Biochemist: What surface does the binder cover on this DUF7674 domain-containing protein from Candidatus Paracaedibacteraceae?

Target: MSRFDFSKYCNDKLFATFPKLFKDDRYKKIIHETLGDPELTAHTIYEDVFFDYVFSLISEDSLKNKAEIKKAFELIEELANHEDIETRCVVDVSFIEPLLAKLKPTRDIEKYLGSKSLEMAREIGASMFGFNPITWEKEED

Starting minibinder: SEEDEEELEELREIVRDAKAEYYEAEEELGDDEGFDFKRLKRVYYKLRYLYEVLRYQGSDLDEDAVQEVYDLGQELREIVSQ

The predicted pose of the binder on its target:
């Protein structure tokens, strides 16, 4: 009986969308090591490669990156809507969590995420980071 | 349920063992620069997946037990996100 391989699915979607990452000197070693290791999953690729790449584009703050950034978040929204819970967890844990940790000001996340991925971000922001899900202000204990 | 409580106890042991491996390596090396965090990250990803399932698909575990799964994950995240 075949079982859904969320890791292969997520990685295939990423590399079909951004094939240039295979040749990027920042990422090609990590990609080859991770894809060759049966104990590593899409979580490693999405956090150490995809998120790092997208955040570097955001940090450049250049209009030339706008279309590339949009394409990245469209992929994130597609995966956030996937029926497979492990696929949604890759988005949740390995992209949205680090995004919430690093993006300043945090409310700018609304500029990037689509409807489903934004819903995820509000839930994670509240439960893991203490953010108010509407204002994105952090509640202090 | 008793099955859920046994699984939670197994998770506690897994986290405890993983942390012990990390701290033993740190003590021997003097820092953690040579430590391979891949195993700790795998345990973290599994705990986050379990938390998502327990929270959204339902469980016999009470809210305190579900919170403990979350807290175990956060212990590992603090280590691997240094």
């Amino acid at each position: 009986m075949s079982r859904f391989d969320f890791s292969k699915y997520c990685n295939d979607k990423l590399f079909a969308t951004f094939p240039k990452l295979f040749k990027d000197d920042r990422y090609k070693k990590i990609i080859h090591e991770t894809l060759g290791d049966p104990e590593l999953t899409a979580h490693t690729i999405y956090e150490d490669v995809f998120f790092d790449y997208v955040f570097s584009l955001i940090s450049e703050d250049s209009l030339k990156n706008k279309a590339e950034i949009k394409k990245a978040f469209e992929l994130i929204e597609e995966l956030a809507n996937h029926e497979d819970i492990e696929t949604r967890c890759v988005v949740d844990v390995s992209f949205i969590e680090p995004l919430l940790a690093k993006l300043k000001p945090t409310r700018d996340i609304e500029k990037y995420l689509g409807s489903k991925s934004l819903e995820m971000a509000r839930e994670i922001g509240a439960s893991m980071f203490g953010f108010n899900p509407i204002t994105w202000e952090k509640e202090e204990d | 349920s008793e099955e859920d409580e046994e699984e939670l106890e197994e998770l506690r042991e897994i986290v405890r063992d993983a942390k012990a491996e990390y701290y033993e390596a740190e003590e021997e090396l003097g820092d953690d620069e040579g430590f391979d965090f891949k195993r700790l990250k795998r345990v973290y990803y599994k705990l986050r997946y379990l938390y998502e399932v327990l929270r959204y698909q339902g469980s016999d575990l009470d809210e305190d037990a579900v919170q403990e799964v979350y807290d175990l994950g956060q212990e590992l995240r603090e280590i691997v996100s240094q």

Structural biologist: A mostly helical face mixing acidic and hydrophobic side chains. All structures and outcomes here are computed, not measured.

Biochemist: Binder Lys38 packs against target Leu40, Arg42 salt-bridges target Glu39, and Gln57 grazes target Ile85. How would Lys38 to Val, Arg42 to Asn and Gln57 to Trp change the interaction?

Structural biologist: The prediction is about the same, so the start remains our best design, the incumbent. Val38 and Asn42 touch target Leu40, and Asn42 hydrogen-bonds to Glu39's backbone, perhaps offsetting the lost bridge.

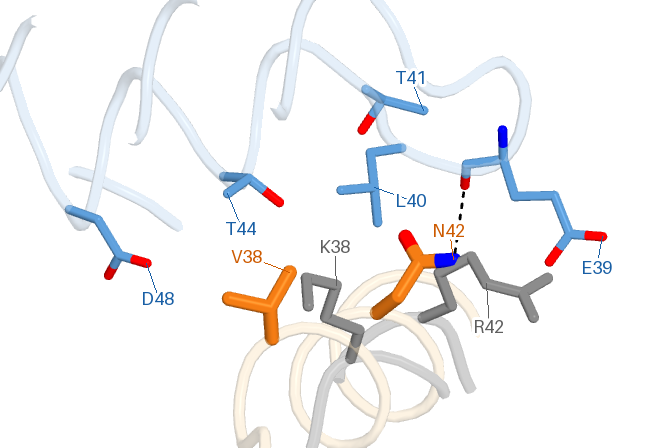
Arg42 to Asn and Lys38 to Val (old gray, new orange), with target Glu39 and Leu40 (blue). Dashes in these pictures mark polar contacts in a single prediction; the description keeps to bonds found in a majority of the models.

Biochemist: Tyr45 rests against target His43 and Val93 and hydrogen-bonds to Glu47. Could Tyr45 to Thr cost some grip?

Structural biologist: Yes, the predicted grip loosens, and no reliable pose emerges. Threonine is probably too short to span those partners.

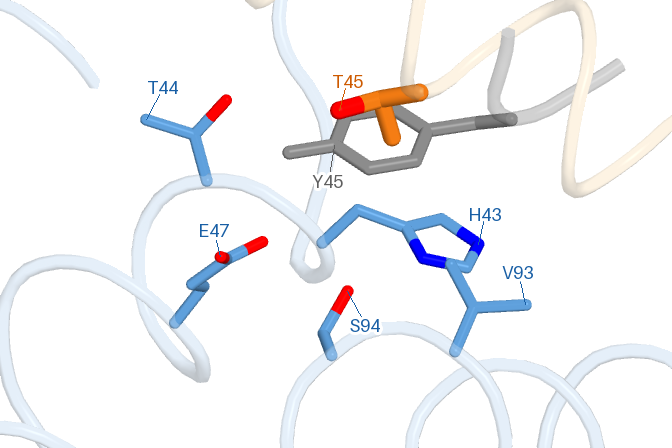
Tyr45 to Thr, with target His43, Glu47 and Val93.

Biochemist: Gly34 lacks steady contacts, Arg48 bridges target Asp92 and Glu97, and Tyr70 hydrogen-bonds to target Ser127's backbone. Which direction does binding move with Gly34 to Asp, Arg48 to Ser and Tyr70 to Arg?

Structural biologist: Downward, by prediction. The binder's placement is uncertain, and no single change can be blamed.

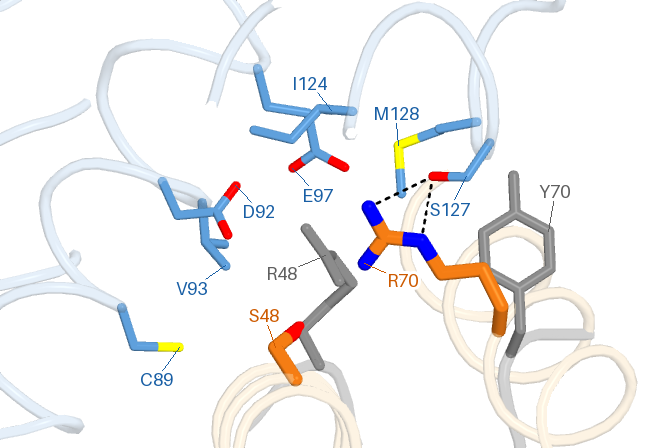
Arg48 to Ser and Tyr70 to Arg, with target Asp92, Glu97 and Ser127.

Biochemist: Tyr44, Arg48 and Arg77 all engage target Glu97. What would Tyr44 to Phe, Arg48 to Gly and Arg77 to Lys do?

Structural biologist: Little to modelled binding. Those polar links disappear, but the binder shifts, its Lys19 bridging target Glu97 and its Arg16 meeting target Met128, which may compensate.

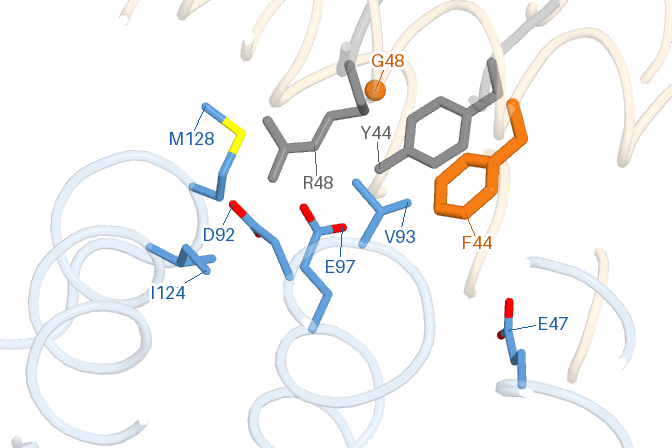
Arg48 to Gly and Tyr44 to Phe, with target Val93 and Glu97.

Biochemist: Lys41 pairs with target Asp48, while binder Arg48 and Gln57 sit as before. Could Lys41 to Arg, Arg48 to Tyr and Gln57 to Leu loosen the hold?

Structural biologist: Yes, a looser hold is expected. Without a trustworthy structure, the cause stays open.

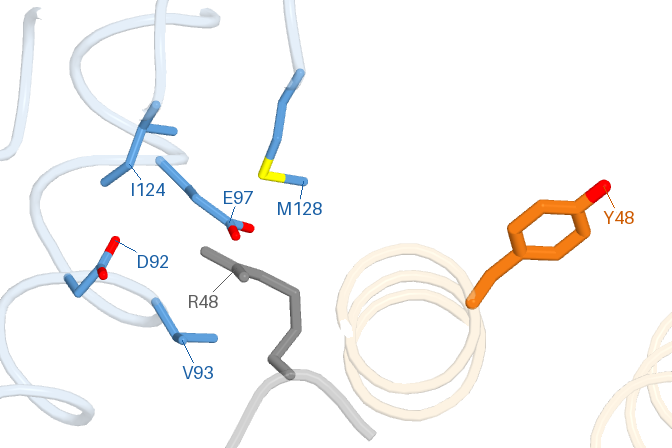
Arg48 to Tyr, overlaid on the earlier pose, with target Asp92, Val93 and Glu97.

Biochemist: Where does binding go with Arg42 to Tyr, replacing the bridge to target Glu39?

Structural biologist: It stays roughly flat in the prediction. Tyr42 only brushes Glu39, while a shift brings the binder's first helix against target Met128 and Phe129. That bridge seems dispensable.

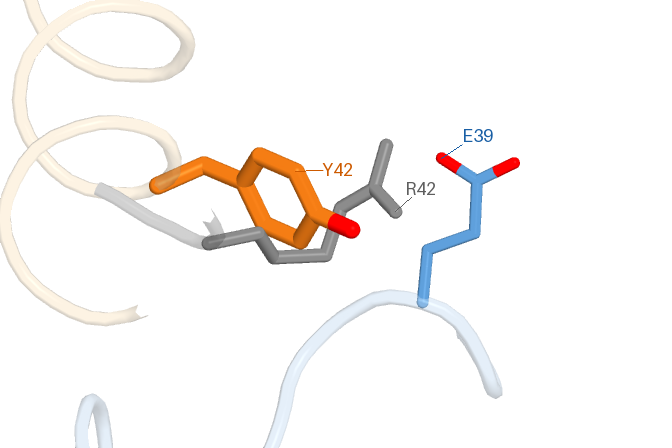
Arg42 to Tyr, with target Glu39.

Biochemist: Tyr44 and Tyr45 hydrogen-bond to target Glu97 and Glu47, respectively, and Gln74 skims target Met128. How would Tyr44 to Phe, Tyr45 to Gln and Gln74 to Leu affect the interaction?

Structural biologist: They are predicted to weaken it, leaving the pose unresolved. I suspect losing Tyr45, since replacing it alone also hurts.

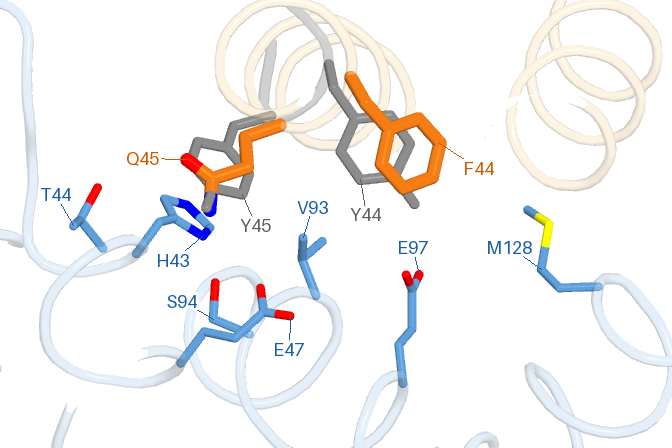
Tyr45 to Gln and Tyr44 to Phe, with target His43, Glu47 and Glu97.

Biochemist: Lys41 and Arg48 pair with target acids, and Tyr49 covers target Ile85, Glu86 and Cys89. Could Lys41 to Arg, Arg48 to Glu and Tyr49 to Lys cost grip?

Structural biologist: Yes, the computed grip slackens, with no dependable placement. Target Asp92 and Glu97 might repel binder Glu48, though that change isn't isolated.

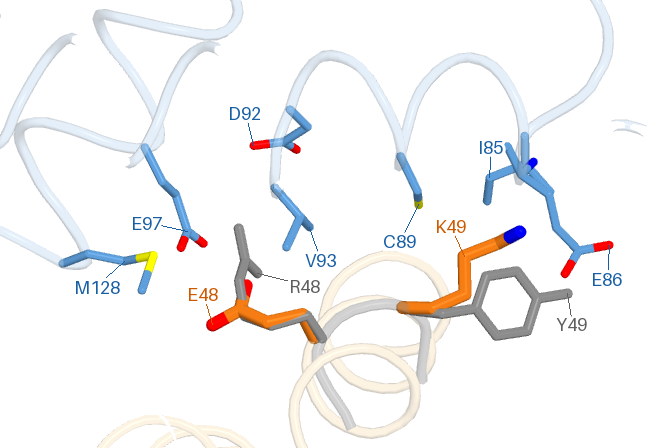
Tyr49 to Lys and Arg48 to Glu, overlaid on the earlier pose, with target Ile85, Asp92 and Glu97.

Biochemist: Tyr44 bonds to target Glu97, Tyr49 covers the target's Cys89 patch, and Gln74 skims target Met128. Which way does binding move with Tyr44 to His, Tyr49 to Ser and Gln74 to Arg?

Structural biologist: Upward in the prediction, making this variant the incumbent. Ser49 hydrogen-bonds to target His43, His44 grazes target Glu97, and Arg74 has no steady partner. The binder shifts, setting its Val15, Arg16 and Lys19 against target Met128. Smaller side chains may permit this reseating.

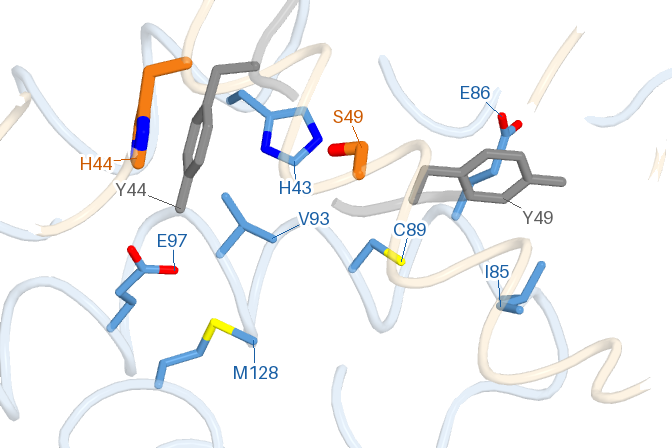
Tyr49 to Ser and Tyr44 to His, with target His43, Cys89 and Glu97.

Biochemist: How would Lys41 to Arg alone, at the bridge to target Asp48, alter the interaction?

Structural biologist: It would weaken it, the model suggests. Arginine keeps the bridge, so the contacts don't explain why.

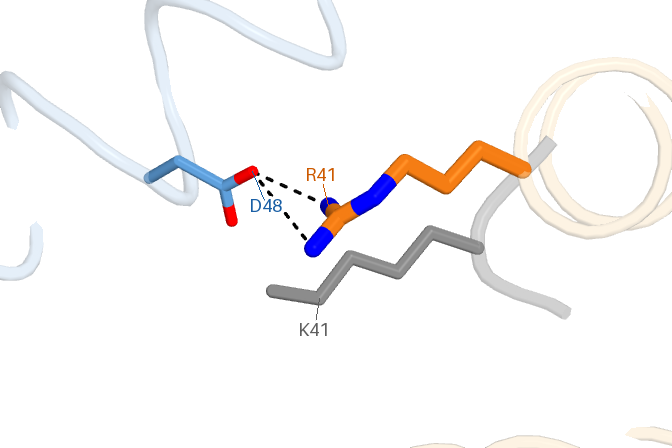
Lys41 to Arg, with target Asp48.

Biochemist: Arg48 bridges target Asp92 and Glu97, Tyr51 touches target Met128, and Glu52 lies near target Asp92. Could Arg48 to Ser, Tyr51 to Lys and Glu52 to Lys loosen the grip?

Structural biologist: Yes, the predicted grip loosens greatly, and no convincing pose remains. Removing salt bridges and aromatic packing together may be too much.

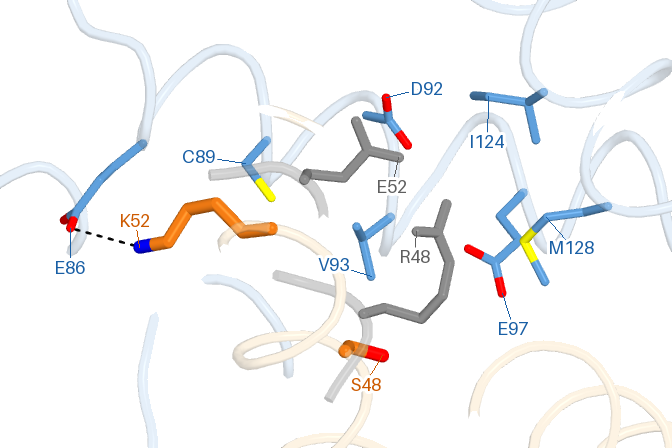
Arg48 to Ser and Glu52 to Lys, with target Asp92, Glu97 and Met128.

Biochemist: Lys19 touches target Glu97 and Met128, hydrogen-bonding to the latter's backbone. Where does Lys19 to Glu take binding?

Structural biologist: Upward, as modelled, and this becomes the incumbent. Glu19 sits near target Glu97, so charge doesn't explain it. New packing elsewhere might: Tyr23 meets target Phe129, and His44 meets target Val93.

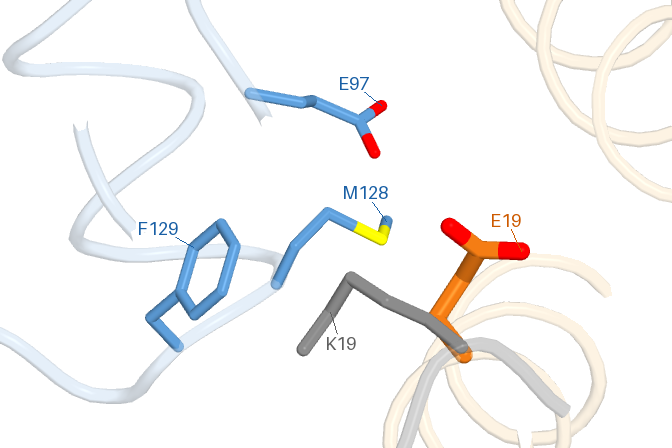
Lys19 to Glu, with target Glu97, Met128 and Phe129.

Biochemist: Ser49 hydrogen-bonds to target His43 and nestles against Cys89. How would Ser49 to Asn change things?

Structural biologist: It would sharply weaken predicted binding. Asn49 only brushes target His43, Glu86 and Cys89, and binder Arg42 and Tyr45 lose some packing. The larger amide probably cannot reproduce serine's hydrogen-bond geometry.

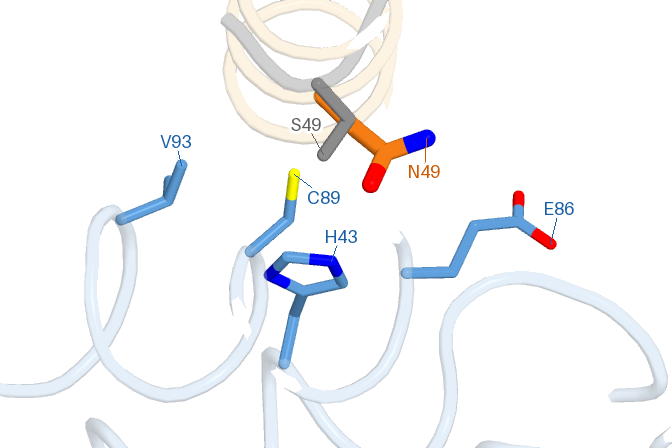
Ser49 to Asn, with target His43, Glu86 and Cys89.

Biochemist: Val15 touches target Met128, Glu19 neighbours target Glu97, and Tyr23 contacts target Glu97, Ala101 and Phe129. Could Val15 to Asp, Glu19 to Ser and Tyr23 to Leu cost grip?

Structural biologist: Yes, the modelled grip weakens. Ser19 and Leu23 reach target Met128, but binder Asp15 and Arg16 lose it. A carboxylate may suit this greasy patch poorly, though the changes aren't separated.

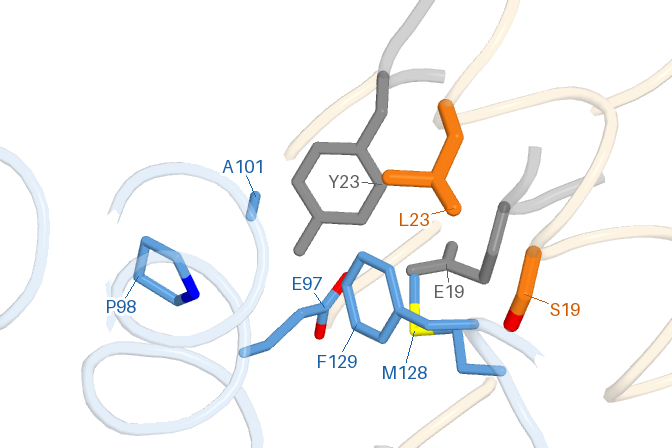
Tyr23 to Leu and Glu19 to Ser, with target Glu97, Met128 and Phe129.

Biochemist: Arg48 bridges target Asp92 and Glu97, Glu52 sits by target Cys89 and Asp92, and Val53 touches target Ile85. Which direction does binding move with Arg48 to Met, Glu52 to Tyr and Val53 to Glu?

Structural biologist: Upward, by prediction, giving a new incumbent. In a shifted pose, Met48 retains arginine's packing against target Val93 and Met128, Tyr52 lies on target Cys89 and hydrogen-bonds to Asp92, and binder Glu53 has no stable contact. Trading charge repulsion for a hydrogen bond plausibly helps, but credit belongs to the set.

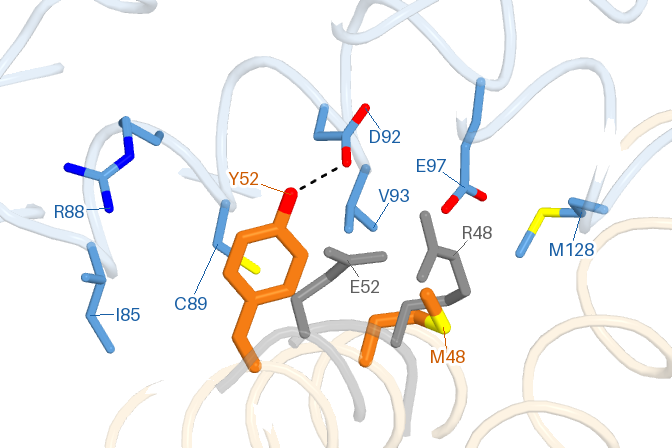
Arg48 to Met and Glu52 to Tyr, with target Cys89, Asp92, Val93 and Met128.

Biochemist: Gln57 now rests on target Ile85, loop residue Gly58 lacks a partner, and Tyr70 contacts target Ser127 and Met128. How would Gln57 to Leu, Gly58 to Arg and Tyr70 to Arg affect the interaction?

Structural biologist: They are expected to weaken it. Leu57 keeps its contact and Arg58 finds none. Arg70 touches target Ser127 but loses tyrosine's hydrogen bond there and its Met128 packing, a possible cause. Binder Arg42's bridge also goes.

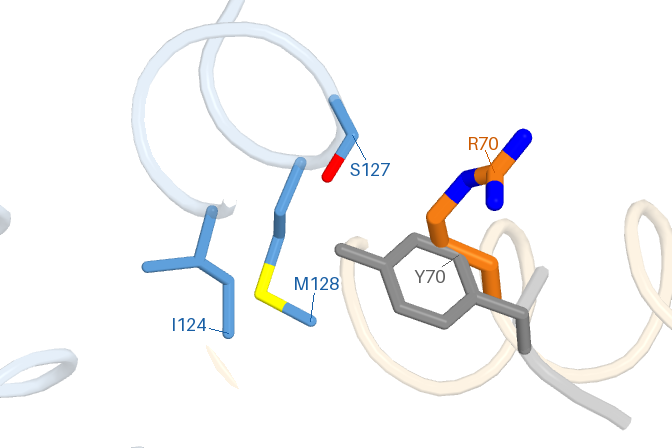
Tyr70 to Arg, with target Ile124, Ser127 and Met128.

Biochemist: Arg42 bridges target Glu39 and leans on Leu40. Could Arg42 to Glu cost grip?

Structural biologist: Yes, the predicted loss is large. Glu42 still touches target Leu40 but faces Glu39's negative charge; the pose shifts, and binder His44 and Tyr52 lose their hydrogen bonds. Since earlier variants tolerate neutral replacements, repulsion is the likely reason.

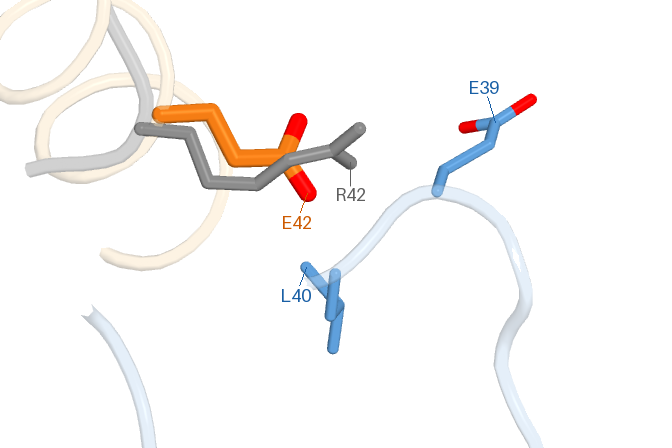
Arg42 to Glu, with target Glu39 and Leu40.

Biochemist: Which design comes out best overall?

Structural biologist: The incumbent, carrying Glu19, His44, Met48, Ser49, Tyr52, Glu53 and Arg74. It has a confidently modelled interface and is predicted to bind far better than the start.

Its sequence: SEEDEEELEELREIVRDAEAEYYEAEEELGDDEGFDFKRLKRVHYKLMSLYYELRYQGSDLDEDAVQEVYDLGRELREIVSQ

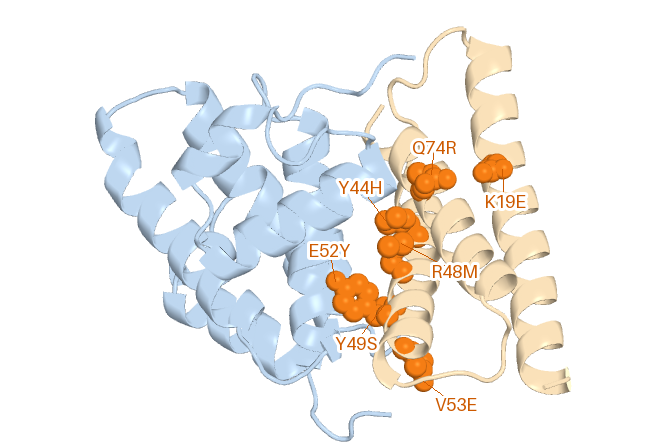
The final complex, with the target pale blue, the binder pale orange and changed side chains as orange spheres.

Biochemist: So what does this target want?

Structural biologist: The predictions favor an interface centred on the binder's second helix: lysine at 41 for target Asp48, tyrosine at 45 spanning target His43, Glu47 and Val93, and a small hydroxyl at 49 for target His43. Within combined changes, they also favor histidine at 44 bonding to target Glu97, hydrophobic methionine at 48 against target Val93 and Met128, and tyrosine at 52 for target Asp92. On the third helix, Tyr70 and Arg74 hold target Ser127 and Met128, while Arg77 bridges target Glu47 and Glu97.

They argue against an acid at binder position 42, arginine at 41, asparagine at 49, and giving up the tyrosine at 45.